Mutational analysis of a nanobody against a protein tyrosine phosphatase

The site on this protein tyrosine phosphatase poses a problem of mixed chemistry. Its helices and loops present aliphatic, aromatic and methionine side chains alongside acidic and basic groups, so a binder must cover nonpolar surface without burying charges that lack a partner.

Target sequence: MDLDWPGCRNVRDVGGLPTADGRVVREGVLIRADSLQYLNADGIEAVRRSGVSRILDLRGDGEVAIAPTPFTGTPLAVRQSLADPADPDHGQATIVAACTWMLDKRPELFAAAVKAIADEQDGAVVVHCHGGKDRTGMIVALALSVAGVPEEEIVADYYLTQSRLAQWLEEQLAEEPEVAKHPEMIEFRDTRAESIVAILRHLDEKYGGPEAYLRHGGLTDEDLEKLRARLVA

Starting nanobody (VHH) sequence: EVQLQESGGGLVQAGGSLRLSCAASGSLFSIYATGWYRQAPGKQREVVAVIDSRGITNYVDSVKGRFTISRDNAKNTVYLQMNSLKPEDTAVYYCNVERYFGPPYQEWGKGTLVTVSS

In silico complex, binder last:
């Protein structure tokens, strides 16, 4: 369900997605978003009216420093980066390589982000990065997998980002003519269903699936049951 | 793919100035954000100053008004002018480049030591 937060372009509640056992994901629990840095006063009010009790900012220190949100530094927002800046980064050639590198390097950080969704009981949790695409997409895919959402529905939800960001990407490229000269950099801004499919396959092949990955990152059976109870029934 | 080399660190007395430089390899420097971070002994690496591809800057509060970040895309170089240095500015200073669109990407220099004596 798309949410209208003035200043954002890629915001939706994942509620209503079907589970394999015939239930549905609850509304008002998990919201995925692009960066909140552009929220105006109406947008800030829209966030409050959405029943949000926690914002997980998945961005790194440099991103937050250059582009703080209206909630940065407040108790509502928690920085939950998916990478440690001290770790060597090899410069990955593709979206899939970059995402799988992140997953493999710091599984405890991904697990901590998912645990934060499970632990919050007072209202909706917002998860966002810059575009709400890759870092957000991985956290959402992990959470939805634990909830029992079929892979095809997880992929379809991930791919909704393509249309939500299409106009914004055209506007950004018009403002950044140097980026337009580099097709590989345009590719990194694109949303492709095969990217999340390949990421989910990596989780299956290396870890035995999303739930096993989260256990590898430190989630307990209790954490996973809390997450299911929060997301489904 | 991007290699970074810092220079300009050293020993300086409190109240003094230093200018750090970071040269980047590769043709993509101009499209990345870039910045300076520092790590004091026993502490975590922290952001000091950042500048994006459009030239927009930001600073941690403790250095505002004393430090200035700038970039020269023709030379693939980012600079940190550090004025009115204090002993608490003593740290290893690292430059980086970052990509925020799509999956994040960053590369780090090896660091340059700045020691501010009282």
């Amino acid at each position: 369900m798309d949410l209208d937060w003035p200043g954002c372009r890629n915001v939706r509640d994942v509620g209503g997605l079907p589970t394999a056992d015939g239930r549905v994901v609850r509304e008002g629990v998990l919201i995925r978003a692009d960066s909140l840095q552009y929220l105006n006063a109406d947008g800030i009010e829209a966030v409050r009216r959405s029943g949000v009790s926690r914002i997980l900012d998945l961005r790194g220190d440099g991103e937050v420093a250059i582009a703080p949100t209206p909630f940065t530094g407040t108790p509502l927002a928690v920085r939950q980066s998916l990478a440690d800046p001290a770790d060597p980064d090899h410069g990955q050639a593709t979206i899939v390589a970059a995402c799988t590198w992140m997953l493999d390097k710091r599984p405890e950080l991904f697990a901590a982000a998912v645990k934060a969704i499970a632990d919050e009981q007072d209202g909706a949790v917002v998860v966002h990065c810059h575009g709400g695409k890759d870092r957000t997409g991985m956290i959402v895919a992990l959470a939805l997998s634990v909830a029992g959402v079929p892979e095809e529905e997880i992929v379809a939800d991930y791919y909704l980002t393509q249309s939500r960001l299409a106009q914004w990407l055209e506007e950004q490229l018009a403002e950044e003519p140097e980026v337009a000269k580099h097709p590989e950099m345009i590719e990194f801004r694109d949303t492709r269903a095969e990217s999340i499919v390949a990421i989910l396959r990596h989780l299956d092949e290396k870890y035995g699936g999303p739930e096993a990955y989260l256990r590898h990152g430190g989630l307990t059976d209790e954490d996973l049951e809390k997450l299911r109870a929060r997301l489904v029934a | 793919e991007v290699q970074l080399q810092e220079s300009g660190g050293g020993l300086v007395q409190a109240g003094g100035s230093l200018r750090l430089s970071c040269a980047a390899s590769g043709s993509l420097f101009s499209i990345y954000a870039t910045g300076w971070y520092r790590q004091a002994p026993g502490k975590q690496r922290e952001v000091v100053a950042v500048i994006d591809s459009r030239g927009i800057t930001n600073y941690v509060d403790s250095v505002k008004g004393r430090f200035t970040i700038s970039r020269d895309n023709a030379k693939n170089t980012v600079y940190l002018q550090m004025n009115s240095l204090k002993p608490e500015d003593t740290a290893v200073y690292y430059c980086n480049v970052e990509r925020y669109f799509g999956p994040p990407y960053q590369e780090w220099g090896k660091g340059t030591l700045v020691t501010v004596s009282s």

All structures and outcomes here are computed rather than measured, and real binding may differ. Residues are numbered sequentially along each chain, not by an antibody scheme.

In the starting model, the nanobody's CDR1 loop lies against target Glu178, Val179, His182 and Met185, while CDR2 and nearby framework cover target Ala65 and Ile66. CDR3 reaches target Asp134, Arg135, Phe188 and Arg189. Each trial mutates the parent sequence, meaning the best nanobody so far.

Trial 1. Arg99Ile and Pro104Trp together leave predicted affinity about the same. Binder Ile99 keeps the arginine's contact with target Phe188 and adds Met185. The tryptophan retains the proline's contacts with target Met102 and Arg135 and spreads onto Ile95, Ala98, Cys99, Asp134 and Phe188. The nanobody shifts, however, and losses at target Glu63, Ala65 and Arg189 may offset the new packing. Neither mutation is kept.

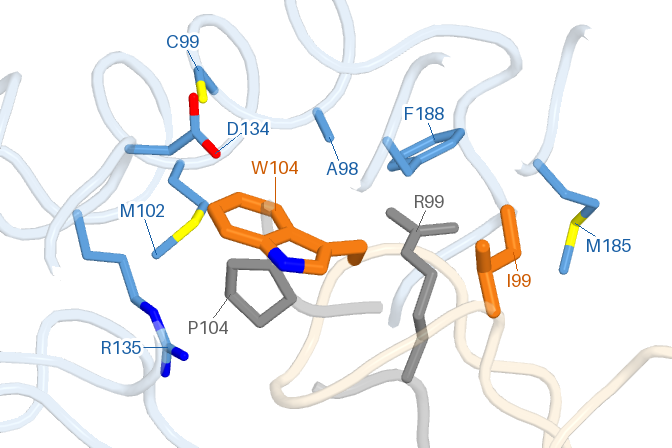
Pro104Trp and Arg99Ile, with old side chains in gray, new ones in orange, and target residues including Met102, Arg135 and Phe188 in blue. Here and below, any dashes link polar atoms that lie close in one sampled model; the description keeps to bonds found in a majority of the models.

Trial 2. With Ile51Ser, Ile56Phe and Pro103Val, computed binding goes down, and the parent sequence stands. In CDR2, Ser51 has no stable contact, while Phe56 rests on target Ile66, which both isoleucines only graze. In CDR3, proline meets target Ile95, Ala98, Cys99, Asp134 and Phe188, whereas valine reaches only Ala98. This lost packing is a plausible cost, though it is not isolated from the CDR2 changes.

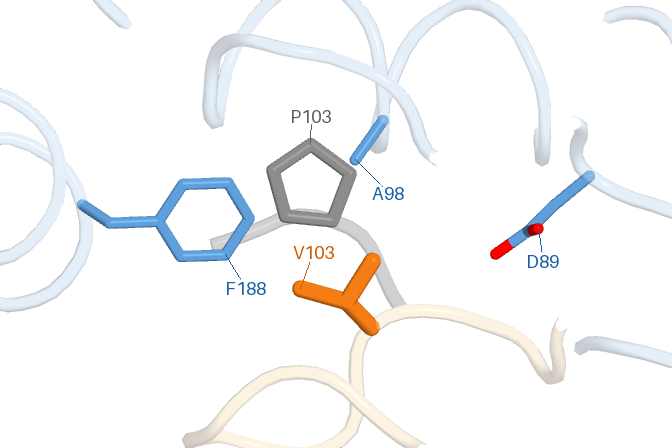
Pro103Val near target Asp89, Ala98 and Phe188, with the old binder laid onto the new pose.

Trial 3. Pro103Ile alone has a neutral predicted effect and is not retained. The binder repositions, and isoleucine exchanges the proline's partners for target Ala83, Pro88, Asp89, Trp101 and Met102. Binder Arg99 gains a hydrogen bond to the backbone of target Gln92. The proline's contacts thus appear replaceable when other interactions compensate.

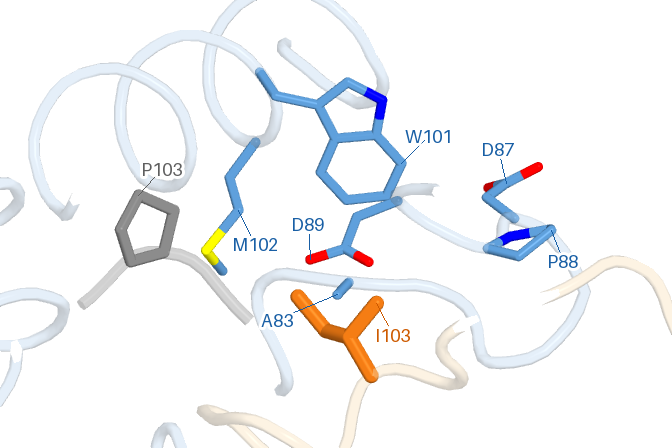
Pro103Ile with target Ala83, Pro88, Trp101 and Met102, the old binder superposed on the new pose.

Trial 4. Phe101Trp makes no appreciable difference to computed binding. Phenylalanine lies against target Phe188 and Arg189. The indole keeps Arg189, meets target Gly131 and Trp168, and hydrogen-bonds to His130 and Gln172. The contacts do not explain why these additions bring no benefit, and the parent sequence is unchanged.

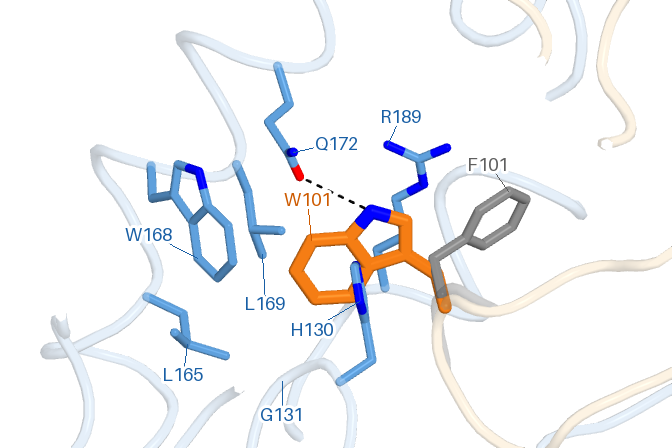
Phe101Trp among target His130, Trp168, Gln172 and Arg189.

Trial 5. After Tyr100Phe, predicted affinity holds steady, so the tyrosine stays. Removing the hydroxyl costs a hydrogen bond to the backbone of target Gly62, but the ring still covers Gly62 and Glu63 and now reaches Ile66. In this setting the hydrogen bond seems dispensable, or is balanced by the added nonpolar contact.

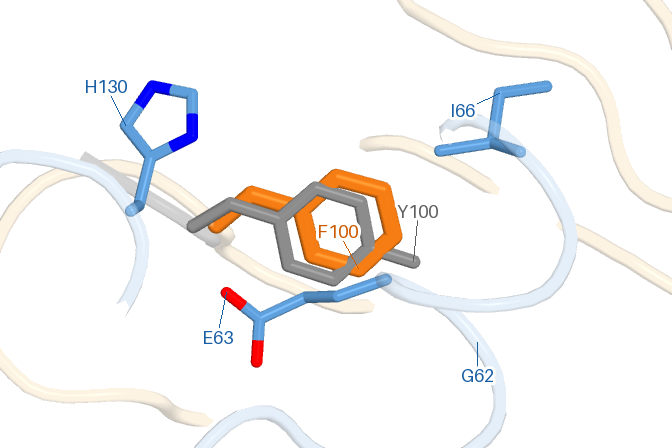
Tyr100Phe beside target Gly62, Glu63, Ile66 and His130.

Trial 6. For Tyr105Arg with Gln106Gly, the predicted effect is negative, and both are dropped. Arginine keeps the tyrosine's contact with target Gly91 and adds Asp89. Glycine, replacing a loosely engaged glutamine, forms a main-chain hydrogen bond with that aspartate. The binder also moves, giving up contacts at target Glu63, Ala65 and Arg189. Trial 1 tolerates those same losses, so the cause may lie elsewhere, perhaps in greater loop flexibility or the missing aromatic ring.

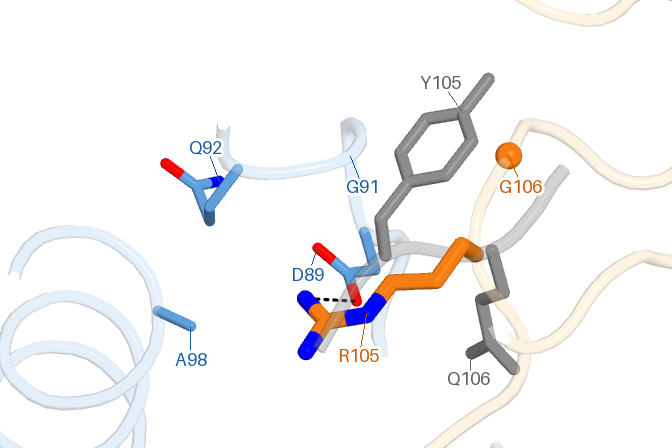
Tyr105Arg and Gln106Gly near target Asp89, Gly91 and Gln92, with the old binder overlaid on the new pose.

Trial 7. Ala33Leu and Gln106Arg are introduced, and predicted affinity increases. The CDR1 alanine has no consistent partner, but leucine is long enough to reach target Gly62 and Ile66. Arginine, like the glutamine before it, only brushes the target loop around Asp84 and Asp89, although its positive charge suits that acidic stretch. Either nonpolar packing or electrostatic attraction could be responsible. Both mutations enter the parent sequence.

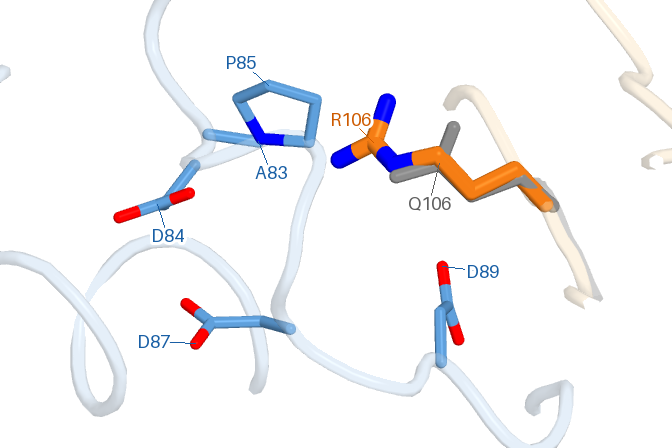
Gln106Arg alongside target Asp84, Pro85, Asp87 and Asp89.

Trial 8. With Phe101Leu alone, computed binding goes up. In the parent sequence the ring contacts target Met185 and Arg189; leucine keeps Arg189 and trades Met185 for His130. Elsewhere, binder Ile31, Arg99 and Arg106 gain contacts with target His182, Met185 and Pro85, respectively. The smaller, still hydrophobic side chain may let the surrounding interface settle more closely. The leucine is carried forward.

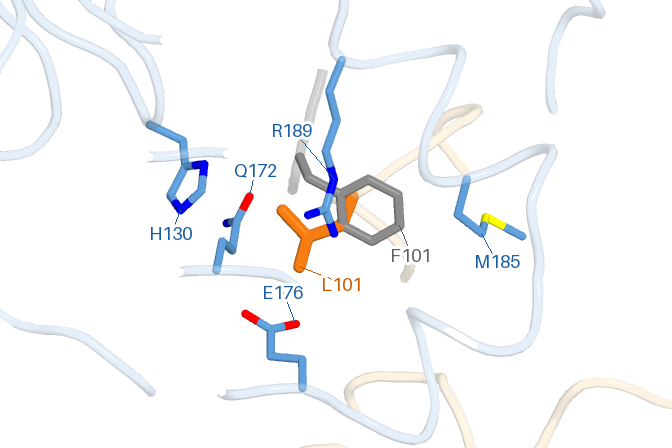
Phe101Leu with target His130, Met185 and Arg189.

Trial 9. Ile56Arg plus Tyr100Met decreases predicted affinity, and neither is adopted. Binder position 56 stays peripheral, while methionine preserves the tyrosine's contact with target Glu63 and adds Ile66. Binder Arg54 gains a salt bridge to target Glu176, but binder Pro104 loses its main-chain hydrogen bond to target Gly91, and packing at target His182 and Met185 thins. These indirect losses may outweigh the gains.

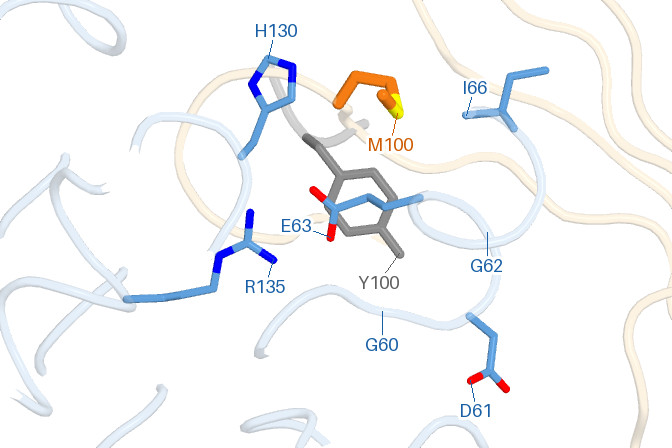
Tyr100Met near target Gly62, Glu63, Ile66 and His130.

Trial 10. Tyr100Gln and Tyr105Gln have a strongly negative predicted effect. Binder residue 100 leaves target Glu63 and only skims His130, while residue 105 moves from target His90 to Gly91. Binder Glu1 also loses its hydrogen bond to target His90. Replacing both rings with flexible amides probably removes packing that new polar interactions with target Glu184 cannot make up for. The parent sequence stands.

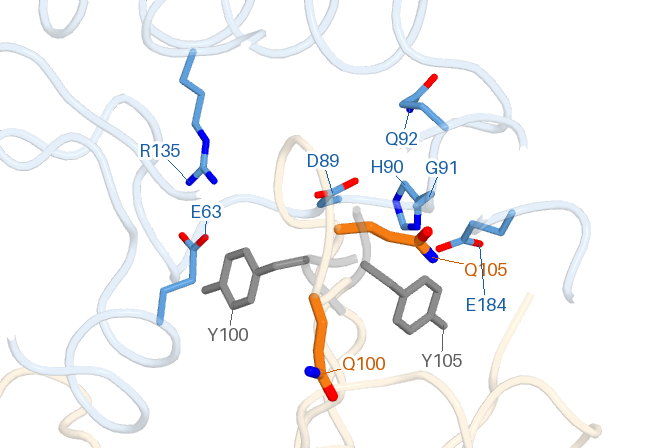
Tyr100Gln and Tyr105Gln with target Glu63, His90, Gly91 and Glu184.

Trial 11. When Leu28His accompanies Pro103Asn, computed binding goes down sharply, and both are discarded. Leucine sits against target His182, which the new histidine hardly reaches. Asparagine keeps the proline's contact with target Phe188 and hydrogen-bonds to the Gln92 backbone, but loses Met185. Both mutations put polar groups where nonpolar side chains make contact, so either could carry a desolvation cost.

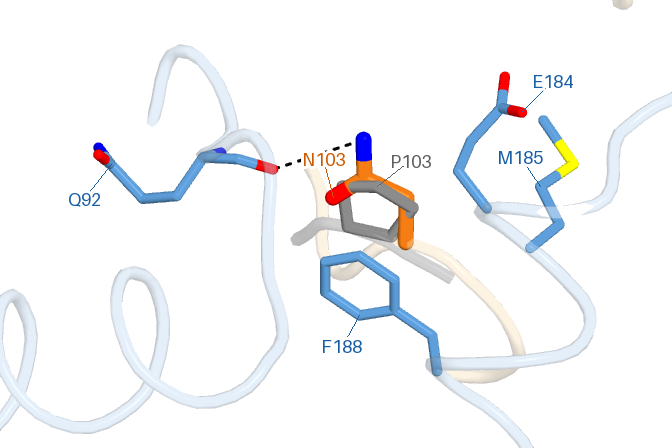
Pro103Asn beside target Gln92, Met185 and Phe188.

Trial 12. Asp52Ser, Ser53Arg and Tyr100Phe together have a positive predicted effect, and all three join the parent sequence. Serine maintains the contact with target Ile66 without placing a charge against it. Binder Arg53 forms a salt bridge with target Glu176, where the former serine only grazes Glu178 and Val179. In a shifted pose, binder Phe100 leaves target Glu63 for His130, Trp168, Gln172 and Met185, a partly aromatic setting suited to a phenyl ring, and its backbone hydrogen-bonds to His130. Because Tyr100Phe alone is neutral in trial 5, any benefit from it probably depends on the other mutations now present.

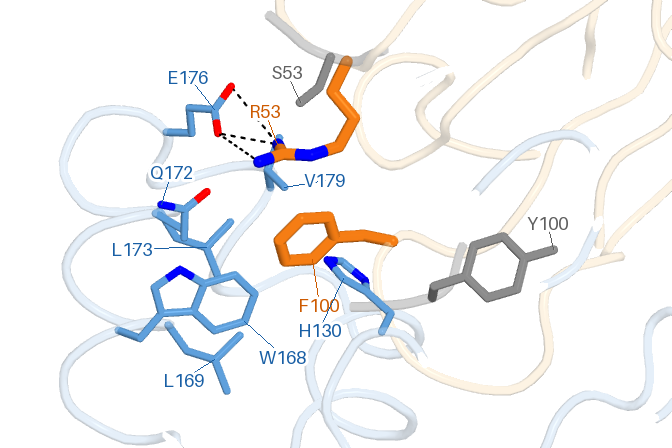
Tyr100Phe and Ser53Arg with target His130, Trp168, Gln172 and Glu176, the old binder laid onto the new pose.

Trial 13. With Ser52Asp, Arg54Ile and Asn58Leu, predicted affinity decreases greatly, and the set is rejected. In the parent sequence, binder Ser52 touches target Ile66, while binder Arg54 and Asn58 hydrogen-bond to the backbones of target Gln172 and Ala65, respectively. The mutant cannot be placed reliably, so its contacts are unknown. Aliphatic side chains cannot supply such bonds, which suggests a cause, though the restored negative charge may also matter.

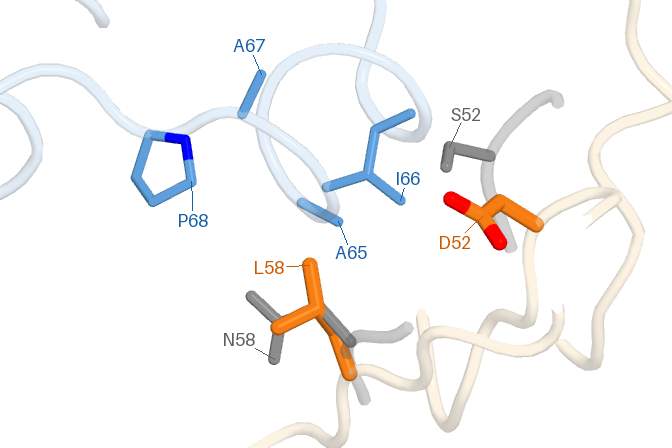
Asn58Leu and Ser52Asp with target Ala65, Ile66, Ala67 and Pro68.

Trial 14. Ser52Thr, Leu101Val and Arg106Tyr send computed binding far down, and none is kept. Threonine meets target Ile66 much as serine does. The shorter valine retains target His130 but loses the leucine's contacts with Lys133, Leu169 and Arg189. Tyrosine lies on target Pro85, forfeiting the arginine's salt bridge to Glu184 and hydrogen bond to the Gly91 backbone. The pose also changes, and the two CDR3 mutations seem the likelier causes.

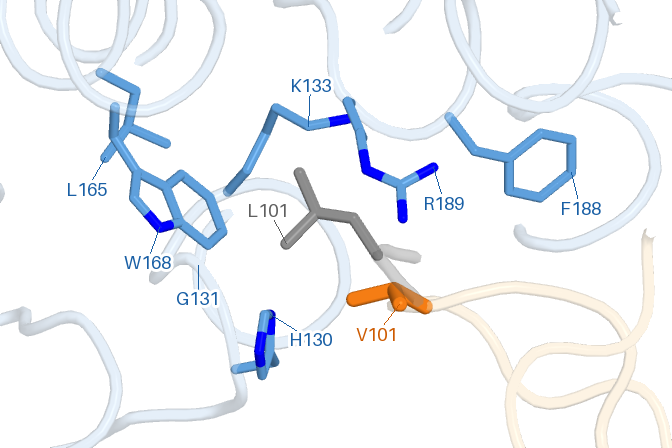
Leu101Val among target His130, Lys133, Trp168 and Arg189.

Trial 15. For Phe100Leu with Gly102Arg, the predicted effect is large and negative. As the binder moves, residue 100 withdraws from target His130, Trp168, Gln172 and Met185 to Glu63. The glycine's backbone hydrogen bond to target Arg135 disappears. The new arginine meets target Ile95 and Phe188 and pairs with Asp134, but also lies near the positive Arg135, where repulsion may undercut that salt bridge. The parent sequence is retained.

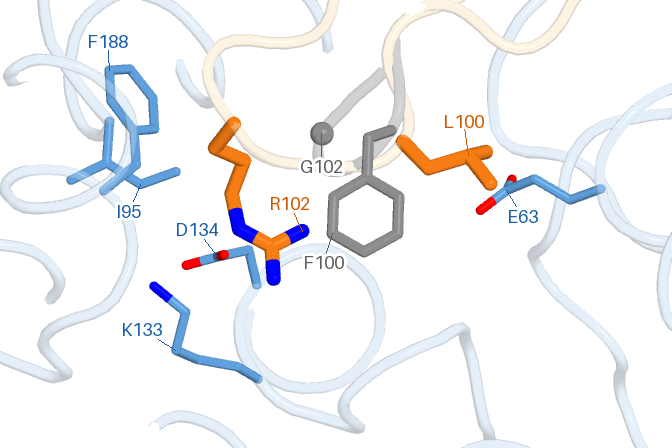
Gly102Arg and Phe100Leu near target Glu63, Ile95, Asp134 and Phe188, with the old binder superposed on the new pose.

Trial 16. Arg54Lys combined with Gly102Val decreases predicted affinity steeply, so neither is carried forward. Lysine exchanges the hydrogen bond to the backbone of target Gln172 for salt bridges with Glu175 and Glu176. Valine touches target Phe188 but lacks the glycine's bond to Arg135, and binder Ser27 loses its hydrogen bond to target His182. A branched side chain may prevent the backbone geometry that glycine allows, although the lysine's role is unresolved.

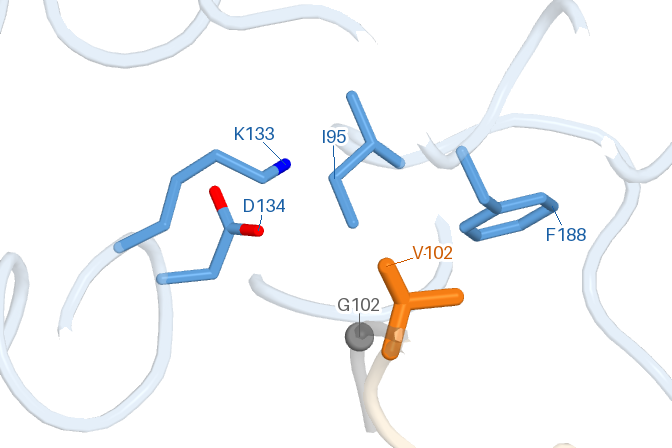
Gly102Val with target Ile95, Lys133, Asp134 and Phe188.

Trial 17. Under Ile31Leu, Asn58Trp and Gly102Val, computed binding goes down by a wide margin, leaving the parent sequence in place. The binder shifts, and its Leu31 keeps target Val179 and Met185 while swapping His182 for Glu178. Tryptophan still touches target Ala65, but without the asparagine's hydrogen bond or its Ile66 contact. Valine only brushes target Ile95, and the bond to Arg135 is again absent, a loss shared with trials 15 and 16 that may contribute to each.

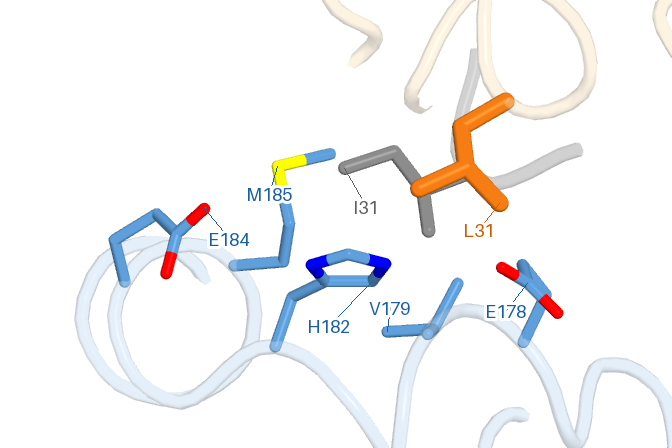
Ile31Leu beside target Glu178, Val179, His182 and Met185.

The best design overall is that of trial 12, carrying Ala33Leu, Asp52Ser, Ser53Arg, Tyr100Phe, Phe101Leu and Gln106Arg. Its predicted affinity is far higher than that of the starting nanobody, and its interface is modelled with confidence.

Final sequence: EVQLQESGGGLVQAGGSLRLSCAASGSLFSIYLTGWYRQAPGKQREVVAVISRRGITNYVDSVKGRFTISRDNAKNTVYLQMNSLKPEDTAVYYCNVERFLGPPYREWGKGTLVTVSS

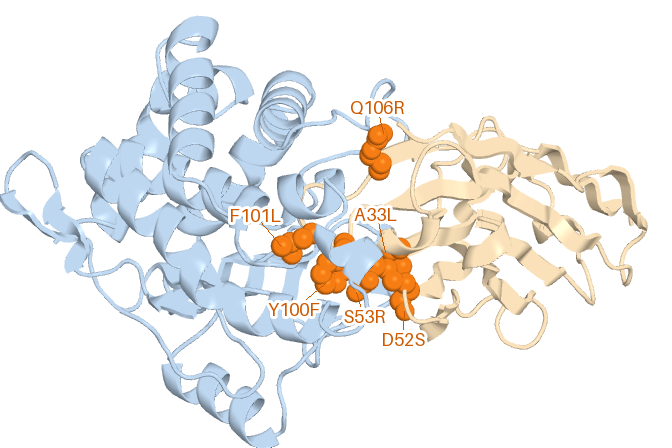
The final complex, with the target in pale blue, the binder in pale orange and side chains that differ from the start as orange spheres.

The predictions favor a CDR3 that fits closely around target His130 and Arg135. This means an aromatic ring at binder position 100, leucine at 101, glycine at 102 and a nonpolar residue such as proline at 103. Only the leucine's benefit is shown by a single mutation; the other preferences are largely inferred from combined changes. Further along, the favored pattern is tyrosine at 105, against target Pro85 and His90, and arginine at 106, paired with target Glu184.

Outside CDR3, the predictions favor aliphatic side chains at binder positions 28 and 31, against target Val179 and His182, and leucine at 33 with a small neutral residue at 52, against target Ile66. Arginine at binder position 53 complements target Glu176, while binder Arg54 and Asn58 supply hydrogen bonds to the target backbone.

The changes to avoid, all tested in combination, are a bulky side chain at binder position 102, shortening 101 to valine, polar replacements for the packing residues at 28, 100, 103 and 105, and hydrophobic replacements at 54 and 58. Extra contacts or salt bridges do not by themselves ensure higher predicted affinity, particularly when they come at the expense of existing packing and backbone hydrogen bonds.